# Mutations in a minibinder against an Acer TF-B3 domain-containing protein

The target was a TF-B3 domain-containing protein from Acer.

Target sequence: MAIFTKTLSSSDIERRLTIPGDCAAEFPPFHRDQHNEFNVKDDESGHQWIFRCARQSATNYGIVINSGWLQFARSKNLEVGDKIHFQKGLDHSTRAHHYRIGVTKKNRPNNSE

Starting binder sequence: DEEDYLAEGGDPDAVRAEFLDILRDDLENMRLAAAQGDVEGYRMARRQYYRALRAFRRWLRRLAARQ

Predicted starting complex, target first:
């Protein structure tokens, strides 16, 4: 089940991923701000990533993914204008939610790096 | 860009806790990049750490100026 799609801004690429506020209920609850980590599977590679999600309303950031995101974005060579697709499912074996992330590149890589 | 960290009217304890959490995550991103040998990723994470630190110090100065 899709949670949201976001076109990445320069802040998303350079700092942290900001989450649309209307999607907050789809993420693990923020009991204290310090144990809000979750696994996300890369739809393309199947590789698991650990993201940390935080509520930062006092600093006016809102809901963000701080830890893990930058390394994911770099591994996928994400750029401003690329899109991410966050998805959530229920793992029937563990009764836990699992998260998946997909990428849609606005531009092809411009060379063979 | 720095306006994202300027929360002058908020609860000082909450603002301080959030800045400390941001700095901790920036340091963790530096550690992750270093563990992967990603020099550019490390520099990007370090830039985020110093941006957050500068915003935090600016906020602390403004808080102190209130008395």
């Amino acid at each position: 089940m899709a949670i949201f799609t976001k076109t990445l801004s320069s802040s998303d690429i350079e700092r942290r991923l900001t989450i649309p506020g209307d999607c907050a209920a789809e993420f693990p609850p923020f009991h204290r701000d310090q144990h809000n980590e979750f696994n996300v599977k890369d739809d393309e590679s199947g590789h698991q990533w650990i993201f940390r999600c935080a509520r930062q309303s006092a600093t006016n950031y809102g809901i963000v993914i701080n830890s893990g995101w930058l390394q994911f974005a770099r591994s996928k060579n994400l750029e401003v204008g690329d899109k991410i697709h966050f998805q959530k499912g229920l793992d029937h074996s563990t009764r836990a939610h699992h998260y998946r992330i997909g990428v849609t590149k606005k531009n092809r890589p411009n060379n063979s790096e | 860009d720095e306006e994202d960290y300027l929360a002058e009217g908020g609860d000082p304890d909450a603002v301080r806790a959030e800045f400390l959490d941001i700095l901790r995550d920036d340091l963790e991103n530096m550690r992750l990049a270093a563990a992967q040998g990603d020099v550019e990723g490390y520099r990007m994470a370090r830039r985020q750490y110093y941006r957050a630190l500068r915003a935090f110090r600016r906020w602390l100065r403004r808080l102190a100026a209130r008395q």

All structures and binding outcomes below were computed, and none was measured experimentally.

## 1. Position 51

The first variant changed R to E at position 51, in the binder's second helix, where the arginine lay near the like-charged target R15. The modelled interface deteriorated. No reliable pose emerged, so the contacts could not explain why removing an apparent repulsion did not help.

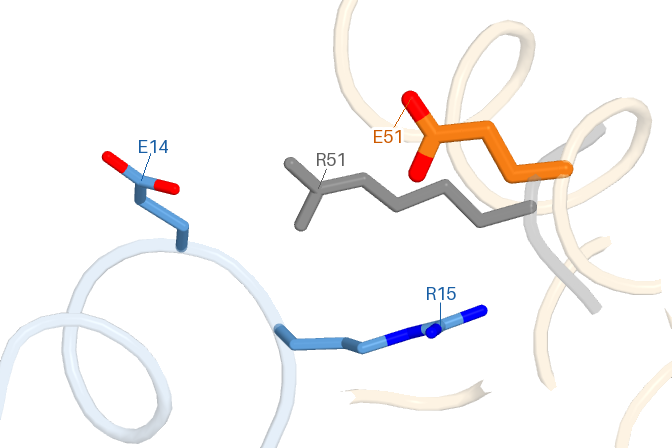
R to E at position 51 beside target E14 and R15, with the old side chain gray, the new one orange and target residues blue. Here and below, any dashes link polar atoms that lie close in one sampled model; the discussion ignores those that don't recur across predictions.

## 2. Positions 28 and 36

Two mutations were made in the first helix: E to P at position 28 and Q to H at position 36. The original residues grazed target S67 and Q71, respectively. Predicted affinity was much lower, and the binder could not be placed with confidence. Proline disrupts helical hydrogen bonding and was the likelier cause, although neither mutation was tested alone.

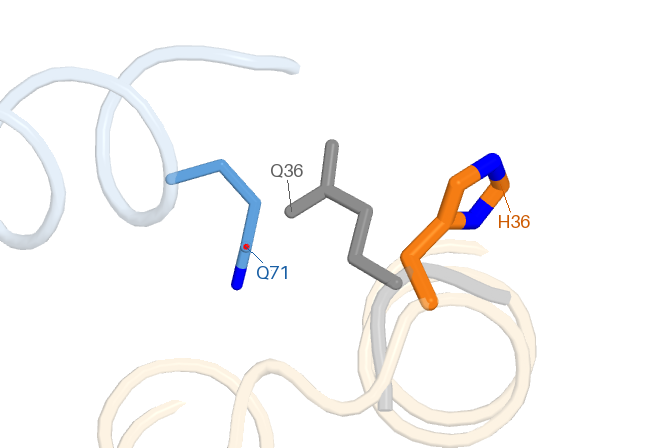
Q to H at position 36 with target Q71, the variant overlaid on the earlier pose.

## 3. Positions 4 and 19

This variant combined D to E at position 4 with F to W at position 19. Binder loop residue D4 formed a salt bridge with target R15 and lay against Y61, while F19, in the first helix, packed on target T59. The pair was predicted to destabilize the complex and gave no dependable pose. Either larger side chain may have fitted poorly.

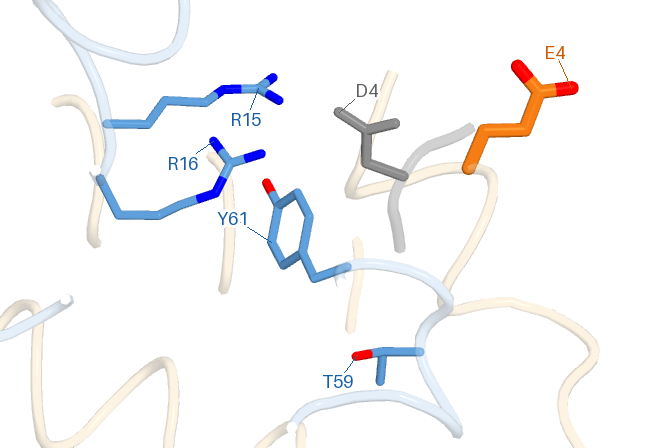
D to E at position 4 with target R15, R16, T59 and Y61, the variant overlaid on the earlier pose.

## 4. Position 3

E to D at position 3 shortened a loop residue that had no persistent contact with the target. The modelled interface improved, and this variant became the baseline. D3 made no stable contact either, but binder L32 now packed on target Q71, and binder I22 left target Y61. Any benefit was presumably indirect.

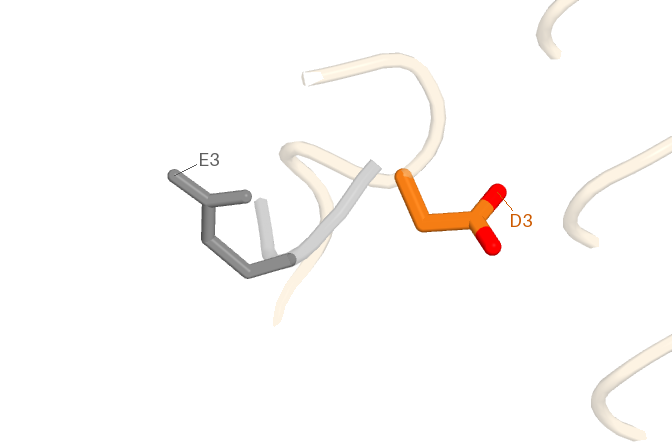
E to D at position 3, the old binder overlaid on the new pose, with no target residue near enough to draw.

## 5. Positions 1 and 25

D to Q at position 1 was paired with D to A at position 25. Binder D1 had no lasting target contact, whereas D25, in the first helix, packed on target R52 and N66, with a salt bridge to the former and a hydrogen bond to the latter. Predicted affinity was higher, and both mutations were carried forward.

Q1 stayed off the target, and A25 retained only the packing on N66. Binder D21 gained a hydrogen bond to N66, while binder N29 exchanged its bond to the N66 backbone for one to target Q71 and packed on L70. Binder D4 lost its salt bridge with target R15. The smaller residue may have let the helix settle differently, though its contribution was not isolated.

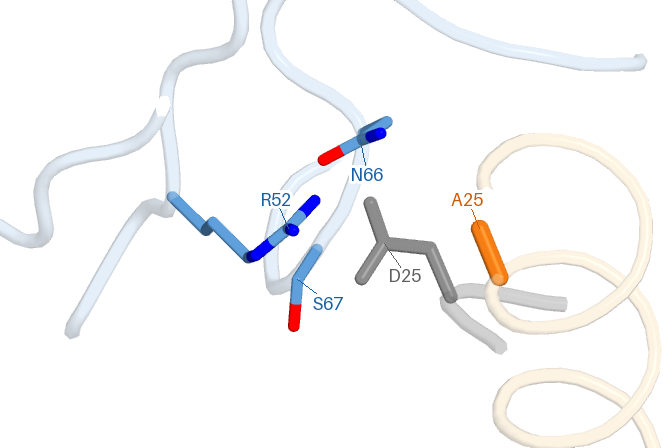
D to A at position 25 with target R52, N66 and S67.

## 6. Position 19

F to R at position 19 replaced the first-helix ring that rested on target T59. The mutation was predicted to destabilize the complex. R19 scarcely reached T59, binder L6 lost its backbone hydrogen bond to that residue, and binder D21 and I22 lost contacts with target Q56. New polar contacts from binder D26 and Q48 to target R15 apparently did not compensate for the poorer packing.

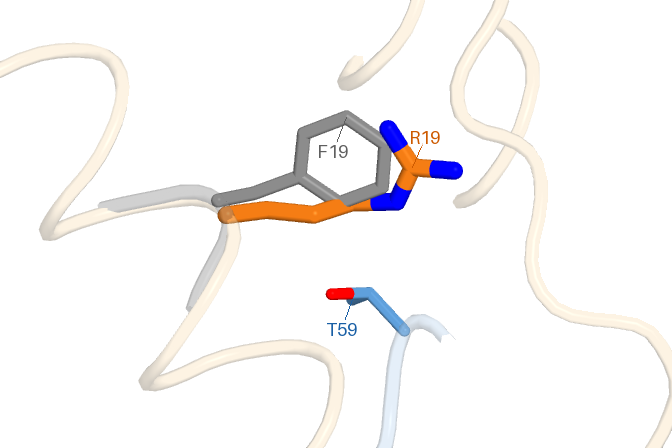
F to R at position 19 with target T59.

## 7. Positions 7 and 25

The mutations were A to Y at position 7 and A to I at position 25. Binder loop residue A7 brushed target A58, and A25 packed on target N66. The modelled interface deteriorated. Y7 remained marginal, and I25 reached target R52 as well as N66, but binder L6 lost its contacts with target T59 and Y61. Added bulk at either position may have displaced the loop.

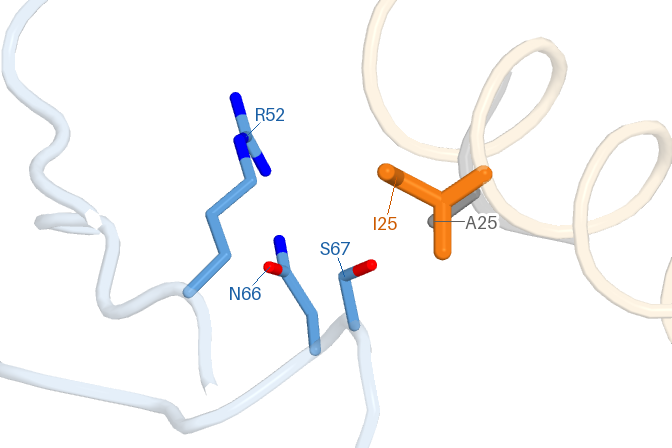
A to I at position 25 with target R52, N66 and S67.

## 8. Positions 8 and 32

E to D at position 8 accompanied L to K at position 32. Binder E8 sat in a loop without stable target contact, and L32, in the first helix, packed on target Q71. Predicted affinity fell sharply, with no trustworthy pose. Putting a charge on the hydrophobic contact was a plausible cause, but an effect of the loop mutation could not be excluded.

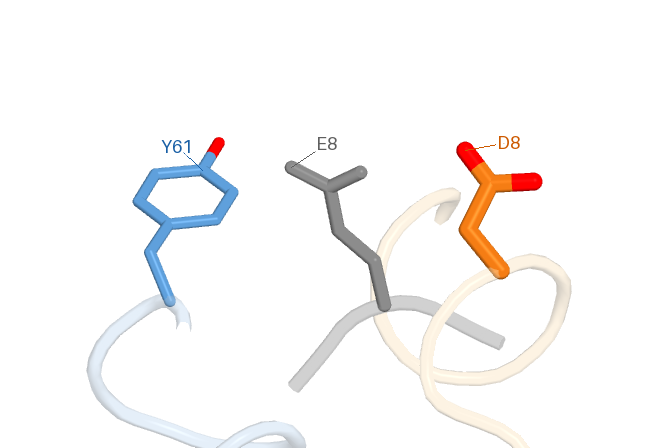
E to D at position 8 with target Y61, the variant overlaid on the earlier pose.

## 9. Positions 18 and 29

This variant carried E to W at position 18 and N to V at position 29, both in the first helix. Binder E18 packed on target Q56, A58 and T59 and hydrogen-bonded to the S57–T59 backbone and the T59 side chain. Binder N29 packed on target L70 and bonded to Q71.

The modelled interface deteriorated severely, and the binder adopted a different pose. W18 lay against target Q56 and Y61, and V29 against target T7 and S9. Losing polar anchors at both sites probably released the helix.

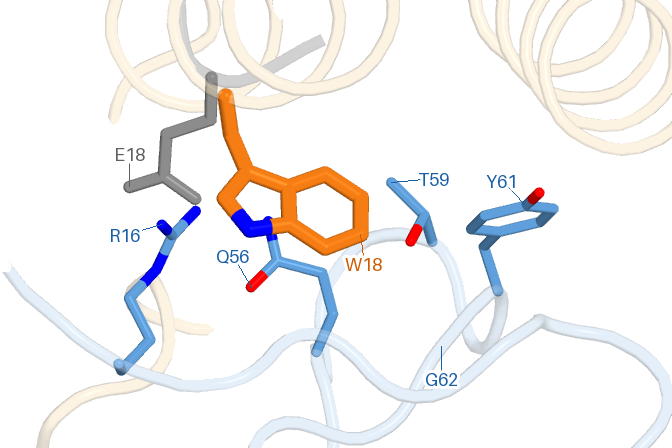
E to W at position 18 with target R16, Q56, T59, Y61 and G62, the old binder overlaid on the new pose.

## 10. Position 29

N to Q at position 29 lengthened the amide that contacted target L70 and Q71. Predicted affinity was lower. The pose again changed, with Q29 lying on target K6. Because the amide group was preserved, the result suggested that this site depended on asparagine's length as well as its polarity.

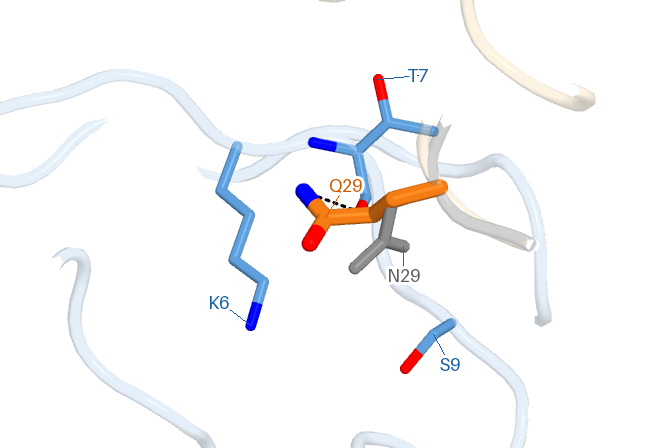
N to Q at position 29 with target K6, T7 and S9, the old binder overlaid on the new pose.

## 11. Positions 19 and 51

F to I at position 19 was combined with R to Q at position 51. Binder F19 packed on target T59, and R51 lay near the positive charge of target R15. Together they were predicted to destabilize the complex.

I19 made only slight contact with T59, and Q51 had no steady partner. Binder L6 lost contacts with target T59 and Y61, and binder D21 its bond to Q56, although binder V15, I22 and D26 gained contacts. The resemblance to the arginine variant at position 19 suggested that phenylalanine fitted best, but Q51 may also have contributed.

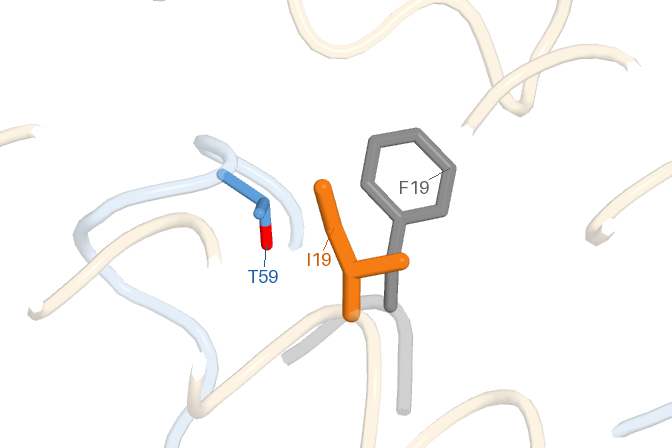
F to I at position 19 with target T59.

## 12. Positions 24 and 41

R to Y at position 24 was introduced with G to A at position 41. Binder R24, in the first helix, sat near the like-charged target R52, and G41, in the second, skimmed target R74. Predicted affinity was far lower. Y24 made no lasting contact, and A41 packed on R74. Binder L6 and E18 lost packing on target T59, and binder D21 its bond to Q56. The added methyl may have shifted the binder, but the tyrosine could also have been responsible.

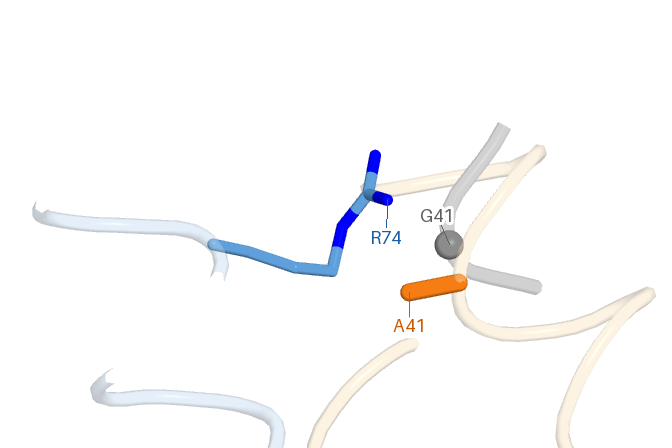
G to A at position 41 with target R74.

## 13. Positions 33 and 48

The variant changed A to S at position 33 and Q to N at position 48. Binder A33, in the first helix, had no regular target contact, while Q48, in the second, packed on target E14 and R15. The pair was predicted to stabilize the complex and entered the baseline.

S33 hydrogen-bonded to target Q71, and N48 bonded to the E14 backbone while still packing on R15. Binder N29 gained hydrogen bonds to the target backbone at N66 and G68, and bonded through its own backbone to Q71. This network of short polar residues apparently outweighed the loss of binder L6 contacts with target T59 and Y61, though neither mutation could be credited alone.

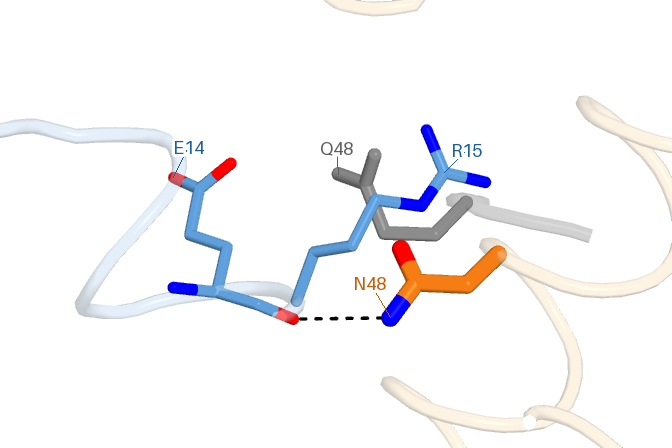
Q to N at position 48 with target E14 and R15.

## 14. Positions 29 and 32

N to Q at position 29 was now paired with L to Y at position 32. Binder N29 bonded to target N66, G68 and Q71 and packed on L70, and L32 rested on Q71. The modelled interface deteriorated. Q29 kept only the L70 packing. Y32 still met Q71, but binder S33 and Q36 lost their contacts with it, and binder D38 no longer packed on target R74. The longer amide again seemed unsuitable, and the tyrosine may have added crowding.

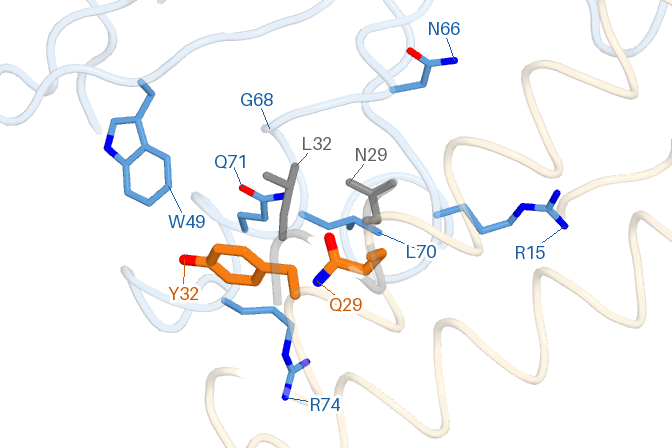
N to Q at position 29 and L to Y at position 32 with target R15, W49, N66, G68, L70, Q71 and R74.

## 15. Position 45

A to F at position 45 enlarged a second-helix residue that only just touched target L70. This was predicted to destabilize the complex strongly. Binder F45 and M44 both packed on L70, but binder N29 lost that contact and its hydrogen bonds to target G68 and Q71. The ring probably crowded out the asparagine, at a cost exceeding the hydrophobic gain.

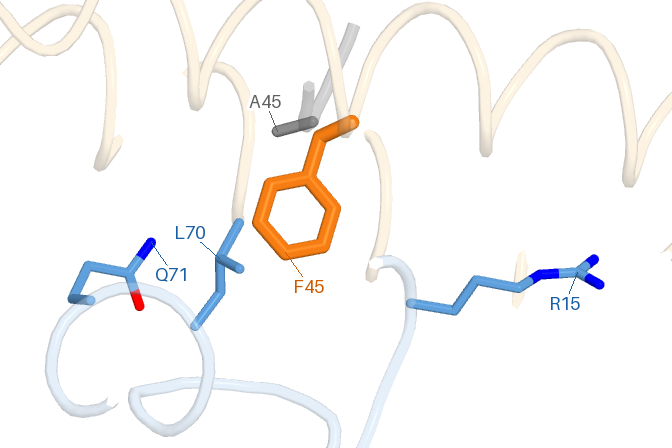
A to F at position 45 with target R15, L70 and Q71.

## 16. Positions 36 and 48

The mutations were Q to N at position 36 and N to W at position 48. Binder Q36 packed on target Q71, while N48 bonded to the target E14 backbone and lay on R15. Predicted affinity was essentially unchanged, and the baseline was retained.

N36 hardly reached Q71, whereas W48 covered target S11, E14 and R15 and hydrogen-bonded to E14. Binder D26 and N29 gained polar contacts with R15, and binder E28 with target S67, but N29 lost its bonds to N66, G68 and Q71. Gains and losses apparently cancelled.

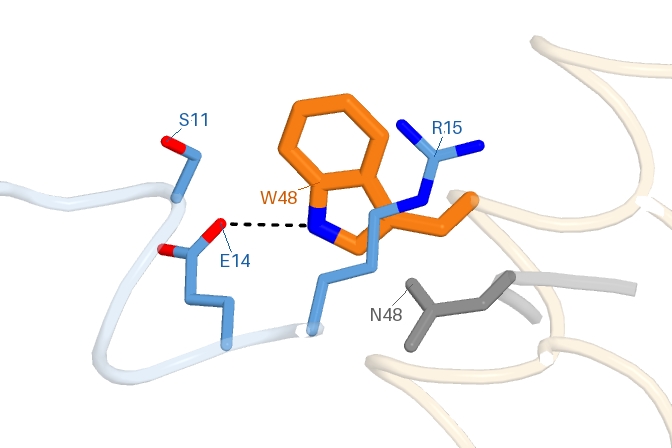
N to W at position 48 with target S11, E14 and R15.

## 17. Positions 18 and 51

E to N at position 18 was combined with R to L at position 51. Binder E18 packed on target Q56 and A58 and bonded to the A58 backbone, while R51 no longer had a consistent target contact. The modelled interface held about level, and neither mutation was kept. N18 packed on target S57, and L51 stayed clear of the target. In this baseline, a negative charge at position 18 appeared dispensable.

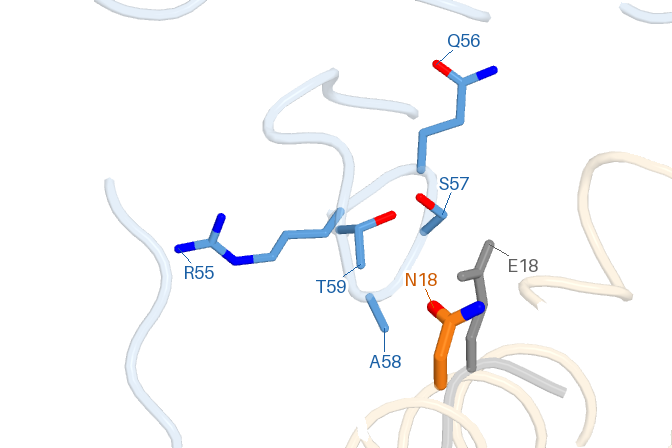
E to N at position 18 with target R55, Q56, S57, A58 and T59.

## Final design and interface requirements

The best design was variant 13, with a predicted affinity far higher than that of the starting binder and a confidently modelled interface. It carried D to Q at position 1, E to D at position 3, D to A at position 25, A to S at position 33 and Q to N at position 48.

Final binder sequence: QEDDYLAEGGDPDAVRAEFLDILRADLENMRLSAAQGDVEGYRMARRNYYRALRAFRRWLRRLAARQ

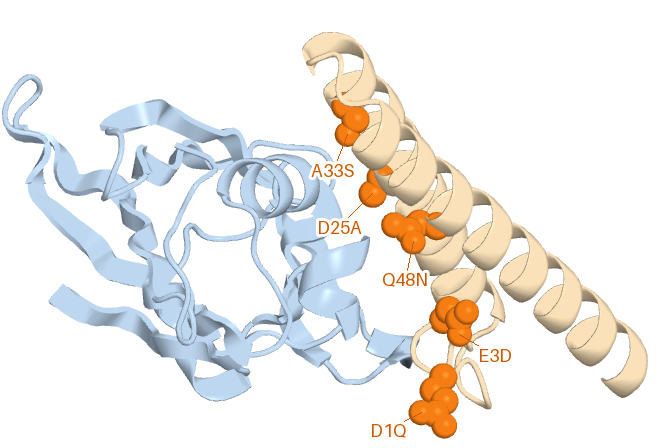
The final complex, with the target pale blue, the binder pale orange and side chains differing from the start shown as orange spheres.

The predictions favored a close, largely polar fit against target N66, G68, L70 and Q71. Asparagine at binder position 29 was central, flanked by a small A25 on N66 and by hydrophobic L32, hydrogen-bonding S33 and Q36 around Q71. Acidic binder D38 and E40 paired with target R74, and binder M44 packed on R74 and E14, although these three positions were never varied. Binder N48 engaged target E14 and R15, where tryptophan also appeared tolerable, and binder Y5 bonded to R15. At the other end, the models favored a polar residue at position 18 beside target Q56–A58 and retention of phenylalanine at position 19.

The predictions disfavored a longer amide at position 29, a bulky ring at position 45, and arginine at position 19 or glutamate at position 51. Evidence from paired mutations also argued, less firmly, against proline at position 28, lysine at position 32 and added bulk at positions 25 and 41. Extra packing did not raise predicted affinity when it displaced the hydrogen bonds around binder N29.